The starting design was a 78-residue minibinder modelled against a carboxypeptidase family protein from Cytophagales. It sat with its third strand along a target loop and its first helix packed against the same stretch.

Target sequence: MSKRNTHNALAFLLSFVLGTFIACKPSQGQKQPQGICGTVIFKSGNHMPGPGRPQPKGQPVAREVLIYELTQIGQTQTTDDGFYSKVNTRLIKKVQSDQDGQFCVDLAPGTYSVFVQEEKGLYANLFDSQNHIFPVTVEKNRQSTITFEITYQAVY

Starting binder sequence: DDTVDVEVEDADGRVHRVEAPADGLAQMHRIPDGGVLIPFFRPTDDPDPLRAYVYFRDRLDMRTYANAFRAAAERRRR

The two are predicted to dock like this:
Amino acid sequence: MSKRNTHNALAFLLSFVLGTFIACKPSQGQKQPQGICGTVIFKSGNHMPGPGRPQPKGQPVAREVLIYELTQIGQTQTTDDGFYSKVNTRLIKKVQSDQDGQFCVDLAPGTYSVFVQEEKGLYANLFDSQNHIFPVTVEKNRQSTITFEITYQAVY
Amino acid sequence: DDTVDVEVEDADGRVHRVEAPADGLAQMHRIPDGGVLIPFFRPTDDPDPLRAYVYFRDRLDMRTYANAFRAAAERRRR
Repeated sequence: MSKRNTHNALAFLLSFVLGTFIACKPSQGQKQPQGICGTVIFKSGNHMPGPGRPQPKGQPVAREVLIYELTQIGQTQTTDDGFYSKVNTRLIKKVQSDQDGQFCVDLAPGTYSVFVQEEKGLYANLFDSQNHIFPVTVEKNRQSTITFEITYQAVY
Repeated sequence: DDTVDVEVEDADGRVHRVEAPADGLAQMHRIPDGGVLIPFFRPTDDPDPLRAYVYFRDRLDMRTYANAFRAAAERRRR
């Protein structure tokens, strides 16, 4: 009977190493920030505007922020004003805002629609004259900064 | 200078006319009487607490107002 030295221990280790290399390859030292940063603010109570009346600032909140391909209102199903039960464009990224309401996400240049996950569904309360929901443009080597206001419990 | 006239028909058949910046954003709010307040502002500025608000006495859903805004902007393009 001949000895056999052929066992497969090396193949297991190689697949681990390849996964790690791919995750570590992006260059980071020379690039400018590129994407969306912002603050998620929850507003409740009386926000009725008036001369000389200070506006309540709202409360920064931790929420799930969802970045979609640029989305028009007609590409969605709505259940109530500002709430979406279905968004028919592609989800690009999810990110969590922290306890100070702050988030950042790296994105390729382009224009995106921003939503926040609420109990009733995806929420956004902005649109432009082309029916784009909460449009945010990301330019090459620039950070876009937004304030995302959640106002469905505020009274105006 | 660069504005559009948004004409919105409510559930009672009344037509409301609102002048809006062509490059502006509309924001939805609730109001006590069930109407939708949609202020207009330019995308380059933070929202100002003295933004012009538009009040509707009758309920108006977001899709109706958004479609009226789009139609007005399309009519003004050269």

On that strand, binder A26 and M28 formed backbone hydrogen bonds with target F127 and N125, respectively. From the helix, binder M62, Y65, A66 and F69 gathered around target F127, while binder I31, P32 and L37 met a separate patch at target V155 and Y156. All structures and outcomes described here were computed, not measured. Each round tested one replacement in the best binder so far, called the reference.

Following N67R in the first round, predicted binding was enhanced. In the binder's helix, N67 had hydrogen-bonded to target N131, whereas the arginine found no steady partner, and binder R70 also lost its packing on target Q130. These contacts did not explain the gain. The variant became the reference.

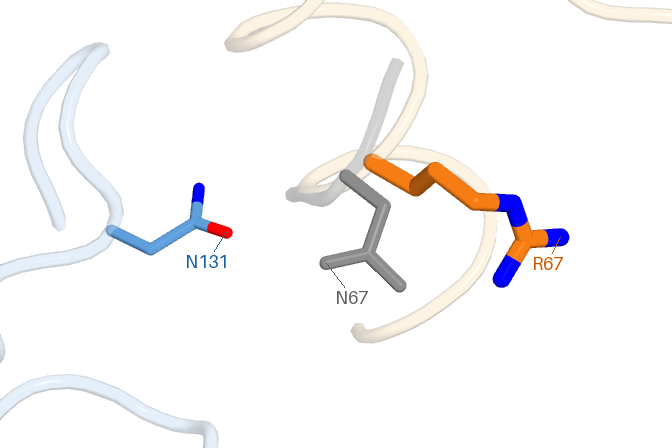
N67R beside target N131, with the old side chain in gray, the new one in orange and the target in blue. Here and below, any dashes link polar atoms that lie close in one sampled model; the description keeps to bonds found in a majority of the models.

Predicted affinity after A66Y was sharply reduced. This helix alanine had packed on target F127 and made a backbone hydrogen bond to target N131, but the tyrosine variant could not be placed with confidence. The site probably lacked room for an aromatic ring, and alanine was retained.

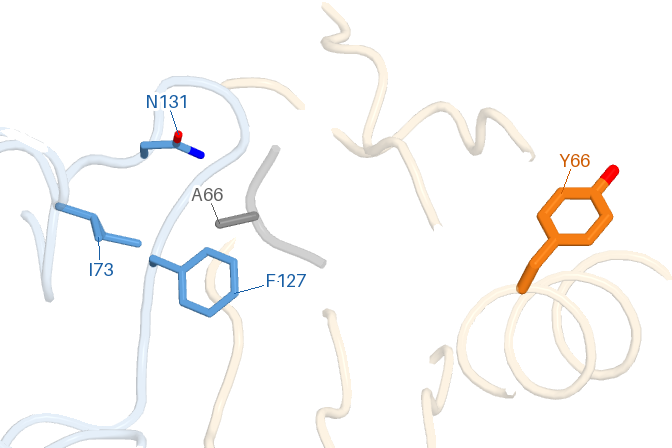
A66Y laid onto the earlier design's pose, with target I73, F127 and N131.

In this binder, R70Y greatly reduced modelled binding and was set aside. R70 had reached from the helix to lie against target N131, and no reliable arrangement emerged with tyrosine. A flexible, charged side chain may have suited this polar loop better than a rigid ring.

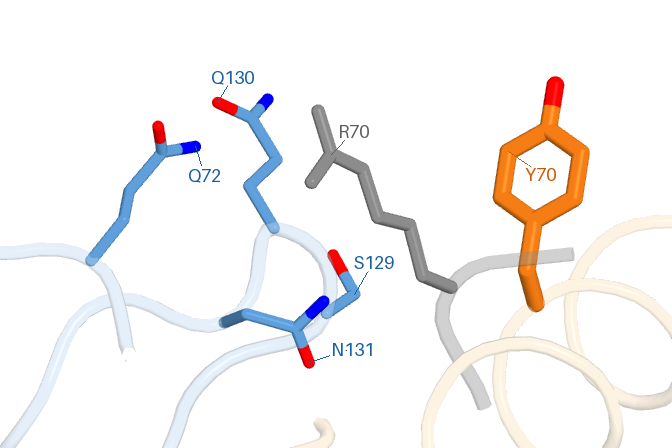
R70Y with target Q72, S129, Q130 and N131.

Following F41K, computed binding fell steeply. F41, on the binder's fourth strand, had packed on target L126, while the lysine made no lasting contact. Exchanging a hydrophobic ring for a charge plausibly removed useful nonpolar packing, and the reference kept its phenylalanine.

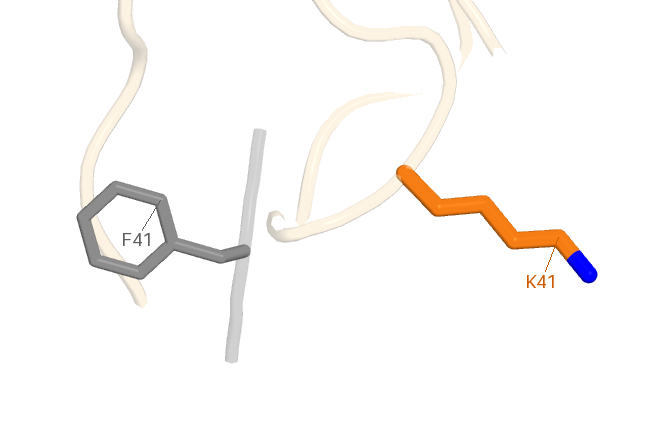
F41K, with the old binder laid onto the new pose.

Expected affinity after P32L was much lower, so proline stayed. In a binder loop, P32 had rested on target V155. The leucine variant's placement was too uncertain for its contacts to reveal a cause.

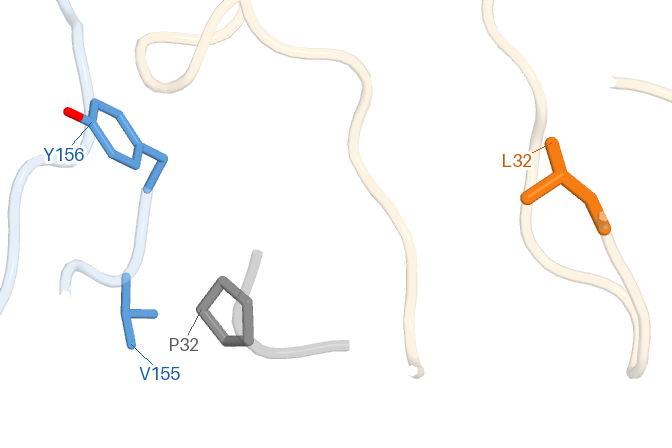
P32L superposed on the earlier design's pose, near target V155 and Y156.

In the sixth round, Y65F strongly boosted predicted binding. Both rings packed from the binder's helix onto target F127, and they differed only by a hydroxyl. Binder M28 gained packing on that same phenylalanine, although it lost its packing on target D81 and its backbone pairing with target N125. Binder H29 also lost a hydrogen bond to target T151. Removing the hydroxyl may have favored a more hydrophobic cluster around target F127, since a polar group is costly to bury without a partner. Y65F joined N67R in the reference.

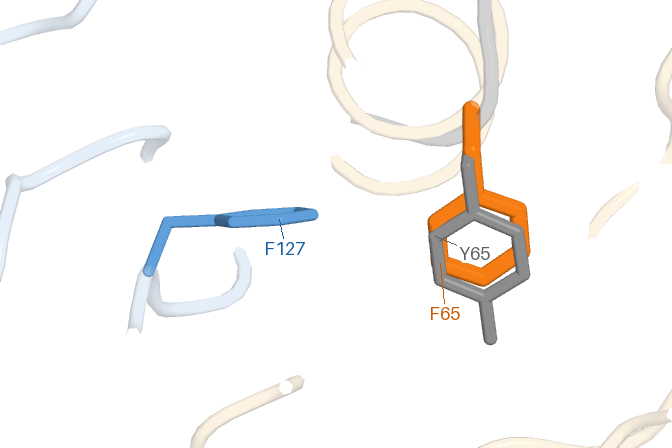
Y65F beside target F127.

Following A73N, modelled binding was essentially unaltered. Alanine and asparagine at this helix position both lay against target S129, and the amide added no hydrogen bond to the target. The replacement was not carried forward.

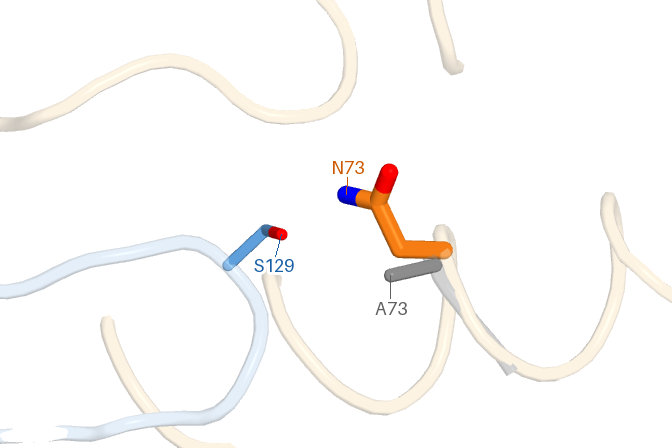
A73N beside target S129.

Computed affinity after M62R was about the same. The helix methionine had packed on target I73, D81, Y84 and F127. Arginine kept the packing on D81 and F127 and the backbone hydrogen bond to D81, and it added a hydrogen bond to target N125, while binder F69 lost contact with target F127. The new polar interaction may have offset the lost packing. Methionine remained in the reference.

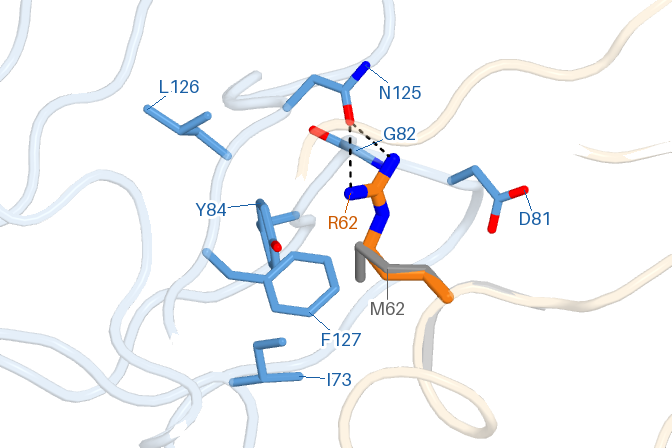
M62R among target I73, D81, G82, Y84, N125, L126 and F127.

In this binder, A26L reduced predicted binding and was not kept. Leucine preserved the strand's backbone pairing with target F127 and packed on it as alanine had. Elsewhere, binder M28 and H29 regained their hydrogen bonds to target N125 and T151, and binder R63 met target I73, but binder L25 lost its packing on target L126. The extra bulk may have shifted the strand, although the contacts alone did not account for the decline.

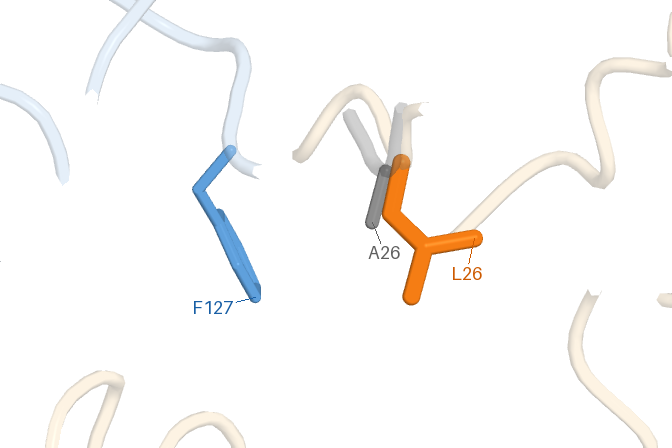
A26L beside target F127.

Following M62L, expected binding showed no clear change, and the reference stood. Leucine maintained this helix position's contacts with target I73, D81 and F127 but not Y84, and binder M28 and F69 no longer packed on target F127. Methionine, arginine and leucine all shared the backbone hydrogen bond to target D81 and packing on D81 and F127, which may explain why such different side chains were tolerated.

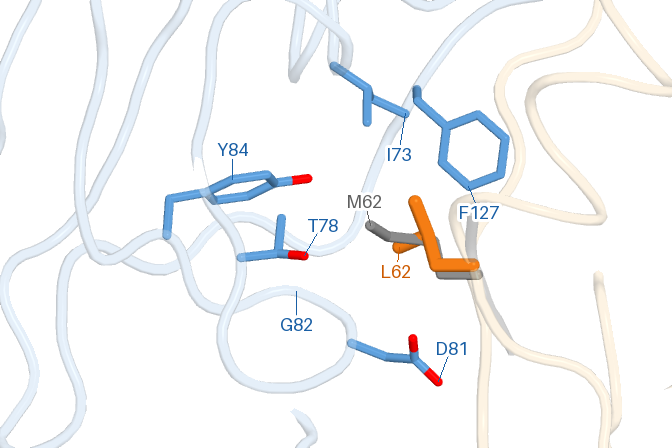
M62L among target I73, T78, D81, G82, Y84 and F127.

Modelled affinity after A66E was greatly reduced. Glutamate still touched target F127 from the helix and also reached target I73. Binder Q27 and H29 gained hydrogen bonds to target N125 and T151, and binder F41 gained packing on target L126, while binder M28 and R70 parted from target F127 and Q130, respectively. The added contacts apparently could not compensate for a larger, charged group lodged against hydrophobic residues. Alanine was again retained.

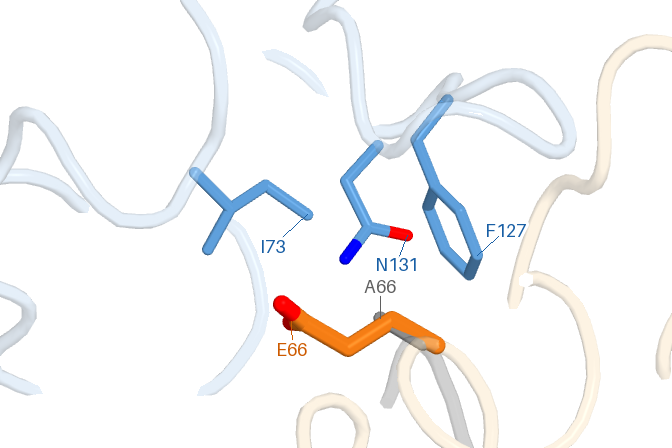
A66E with target I73, F127 and N131.

In the twelfth round, G24K severely weakened predicted binding and was dropped. The glycine, in a binder loop just before the third strand, had only grazed target F127, D128 and S129, and the lysine variant had no dependable placement. Glycine permits close approaches and backbone angles that other residues disfavor, and either property could have mattered here.

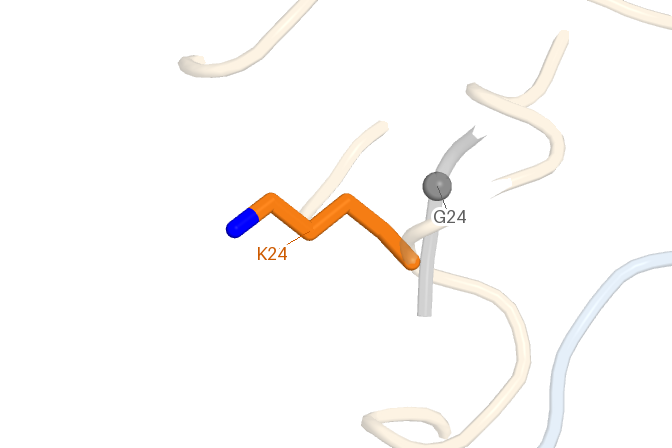
G24K laid onto the earlier design's pose.

Following I31T, computed binding was enhanced. The isoleucine, on the binder's third strand, had only brushed target Y156, and threonine had no persistent target contact. Binder M62 gained packing on target G82, while binder Q27 lost it on target L126. A smaller, more polar residue may have suited this marginal position, but the contacts gave no clear reason. I31T was carried forward with N67R and Y65F.

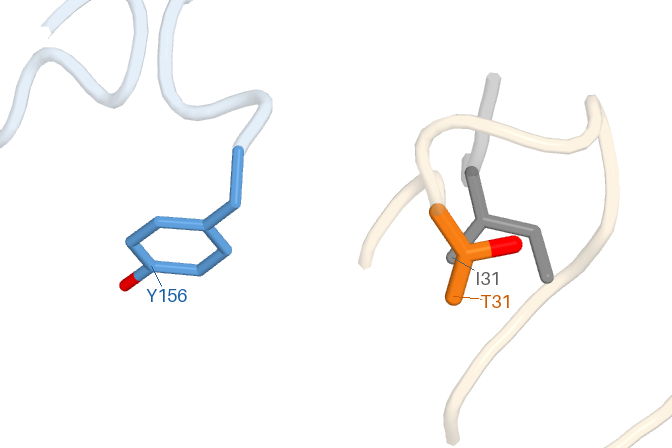
I31T near target Y156.

Predicted affinity after R63T was effectively unchanged. The helix arginine had packed on target T78, whereas the shorter threonine only skimmed target I73 and T78, suggesting that this packing contributed little. The reference kept arginine.

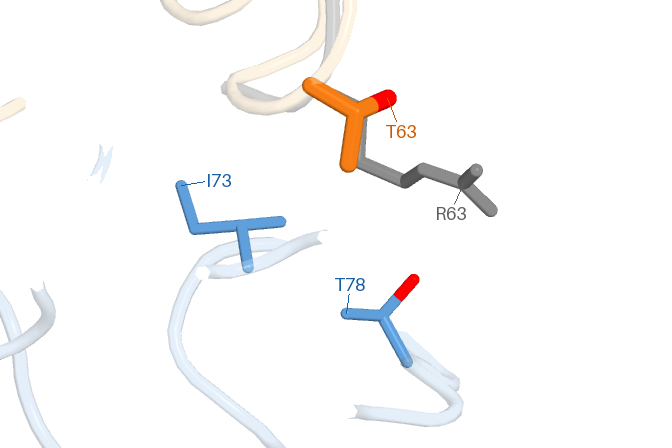
R63T with target I73 and T78.

In this binder, H29N did not appreciably alter modelled binding and was not adopted. Histidine on the third strand had packed on target T151. Asparagine hydrogen-bonded to target N125 and T151 and packed on target Y156. Interface hydrogen bonds replace bonds to water, which may be why they brought no net benefit.

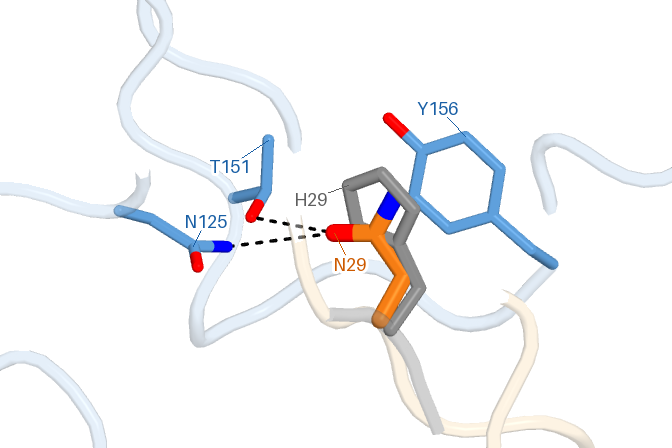
H29N with target N125, T151 and Y156.

Following P32F, expected binding stayed about level, and proline was kept. In this reference, the loop proline made only glancing contact with target V155 and Y156. Phenylalanine packed on both, reached target N46 and M48, and paired its backbone with that of Y156. This tolerance argued against a strict need for proline or a simple size limit. Leucine had been tested in an earlier reference, and the contacts left the contrast unexplained.

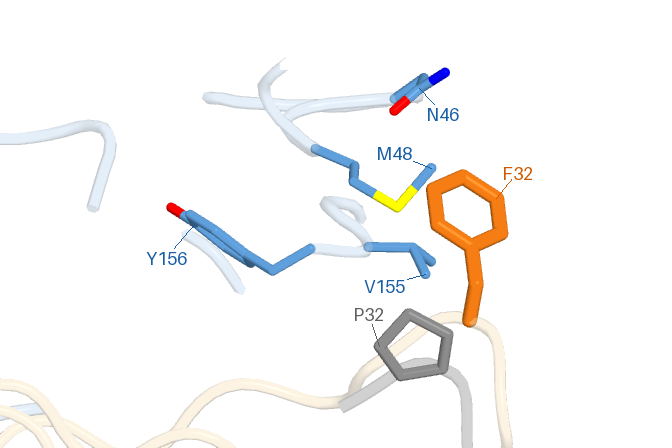
P32F with target N46, M48, V155 and Y156.

Computed affinity after A66I was far lower, leaving the reference as it was. Isoleucine kept the helix position's contact with target F127 and added target I73 and N131, but binder M28 lost its packing on F127. Aromatic, acidic and aliphatic replacements had all fared much worse than alanine, so excess size was the likeliest common cause.

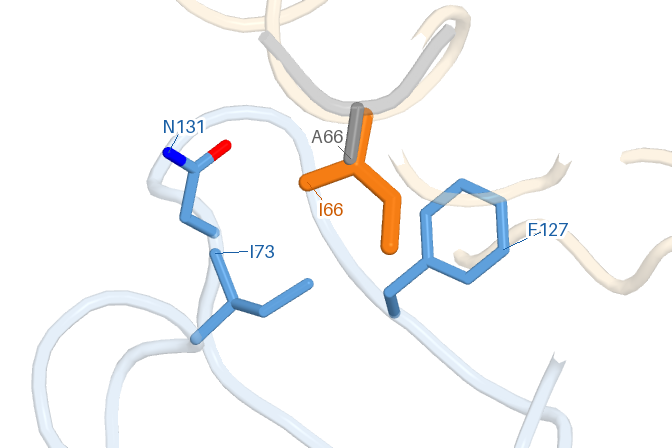
A66I with target I73, F127 and N131.

The best design overall was I31T+Y65F+N67R, which ranked far above the start in predicted binding and had a confidently modelled interface.

Final binder sequence: DDTVDVEVEDADGRVHRVEAPADGLAQMHRTPDGGVLIPFFRPTDDPDPLRAYVYFRDRLDMRTFARAFRAAAERRRR

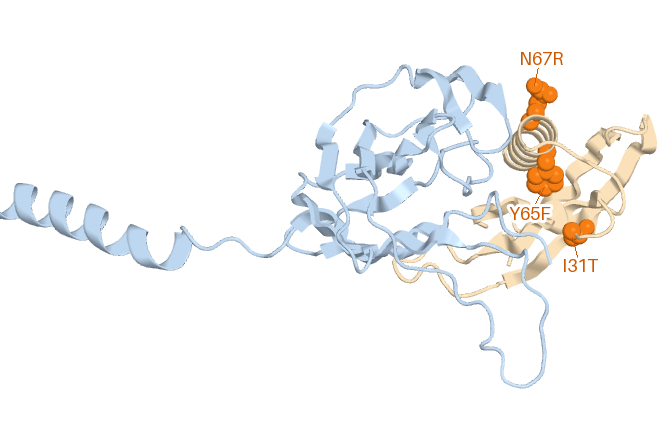
The final complex, with the target in pale blue, the binder in pale orange and the side chains of I31T+Y65F+N67R as orange spheres.

Taken together, the predictions favored a binder that enclosed target F127 between a strand and a helix. Binder A26 supplied backbone pairing, and its side chain joined M28, M62, F65, A66 and F69 in nonpolar packing around that residue. On the flanks, binder L25 covered target L126, D128 and P135, binder Q27 hydrogen-bonded to target E149, and binder R70 lay along target Q130 and N131.

Within the binder, the preferred residues were small ones at 24, 26 and 66, phenylalanine at 41 and 65, and arginine at 70. Threonine at 31 and arginine at 67 were favored without steady target contacts, while positions 29, 62, 63 and 73 tolerated the alternatives tried. The predictions weighed against added bulk beside target F127, lysine at binder position 24 or 41, tyrosine at 65 or 70, and leucine at 32. Additional contacts alone were a poor guide to predicted affinity, which appeared to depend more on a close, uncrowded hydrophobic fit around target F127.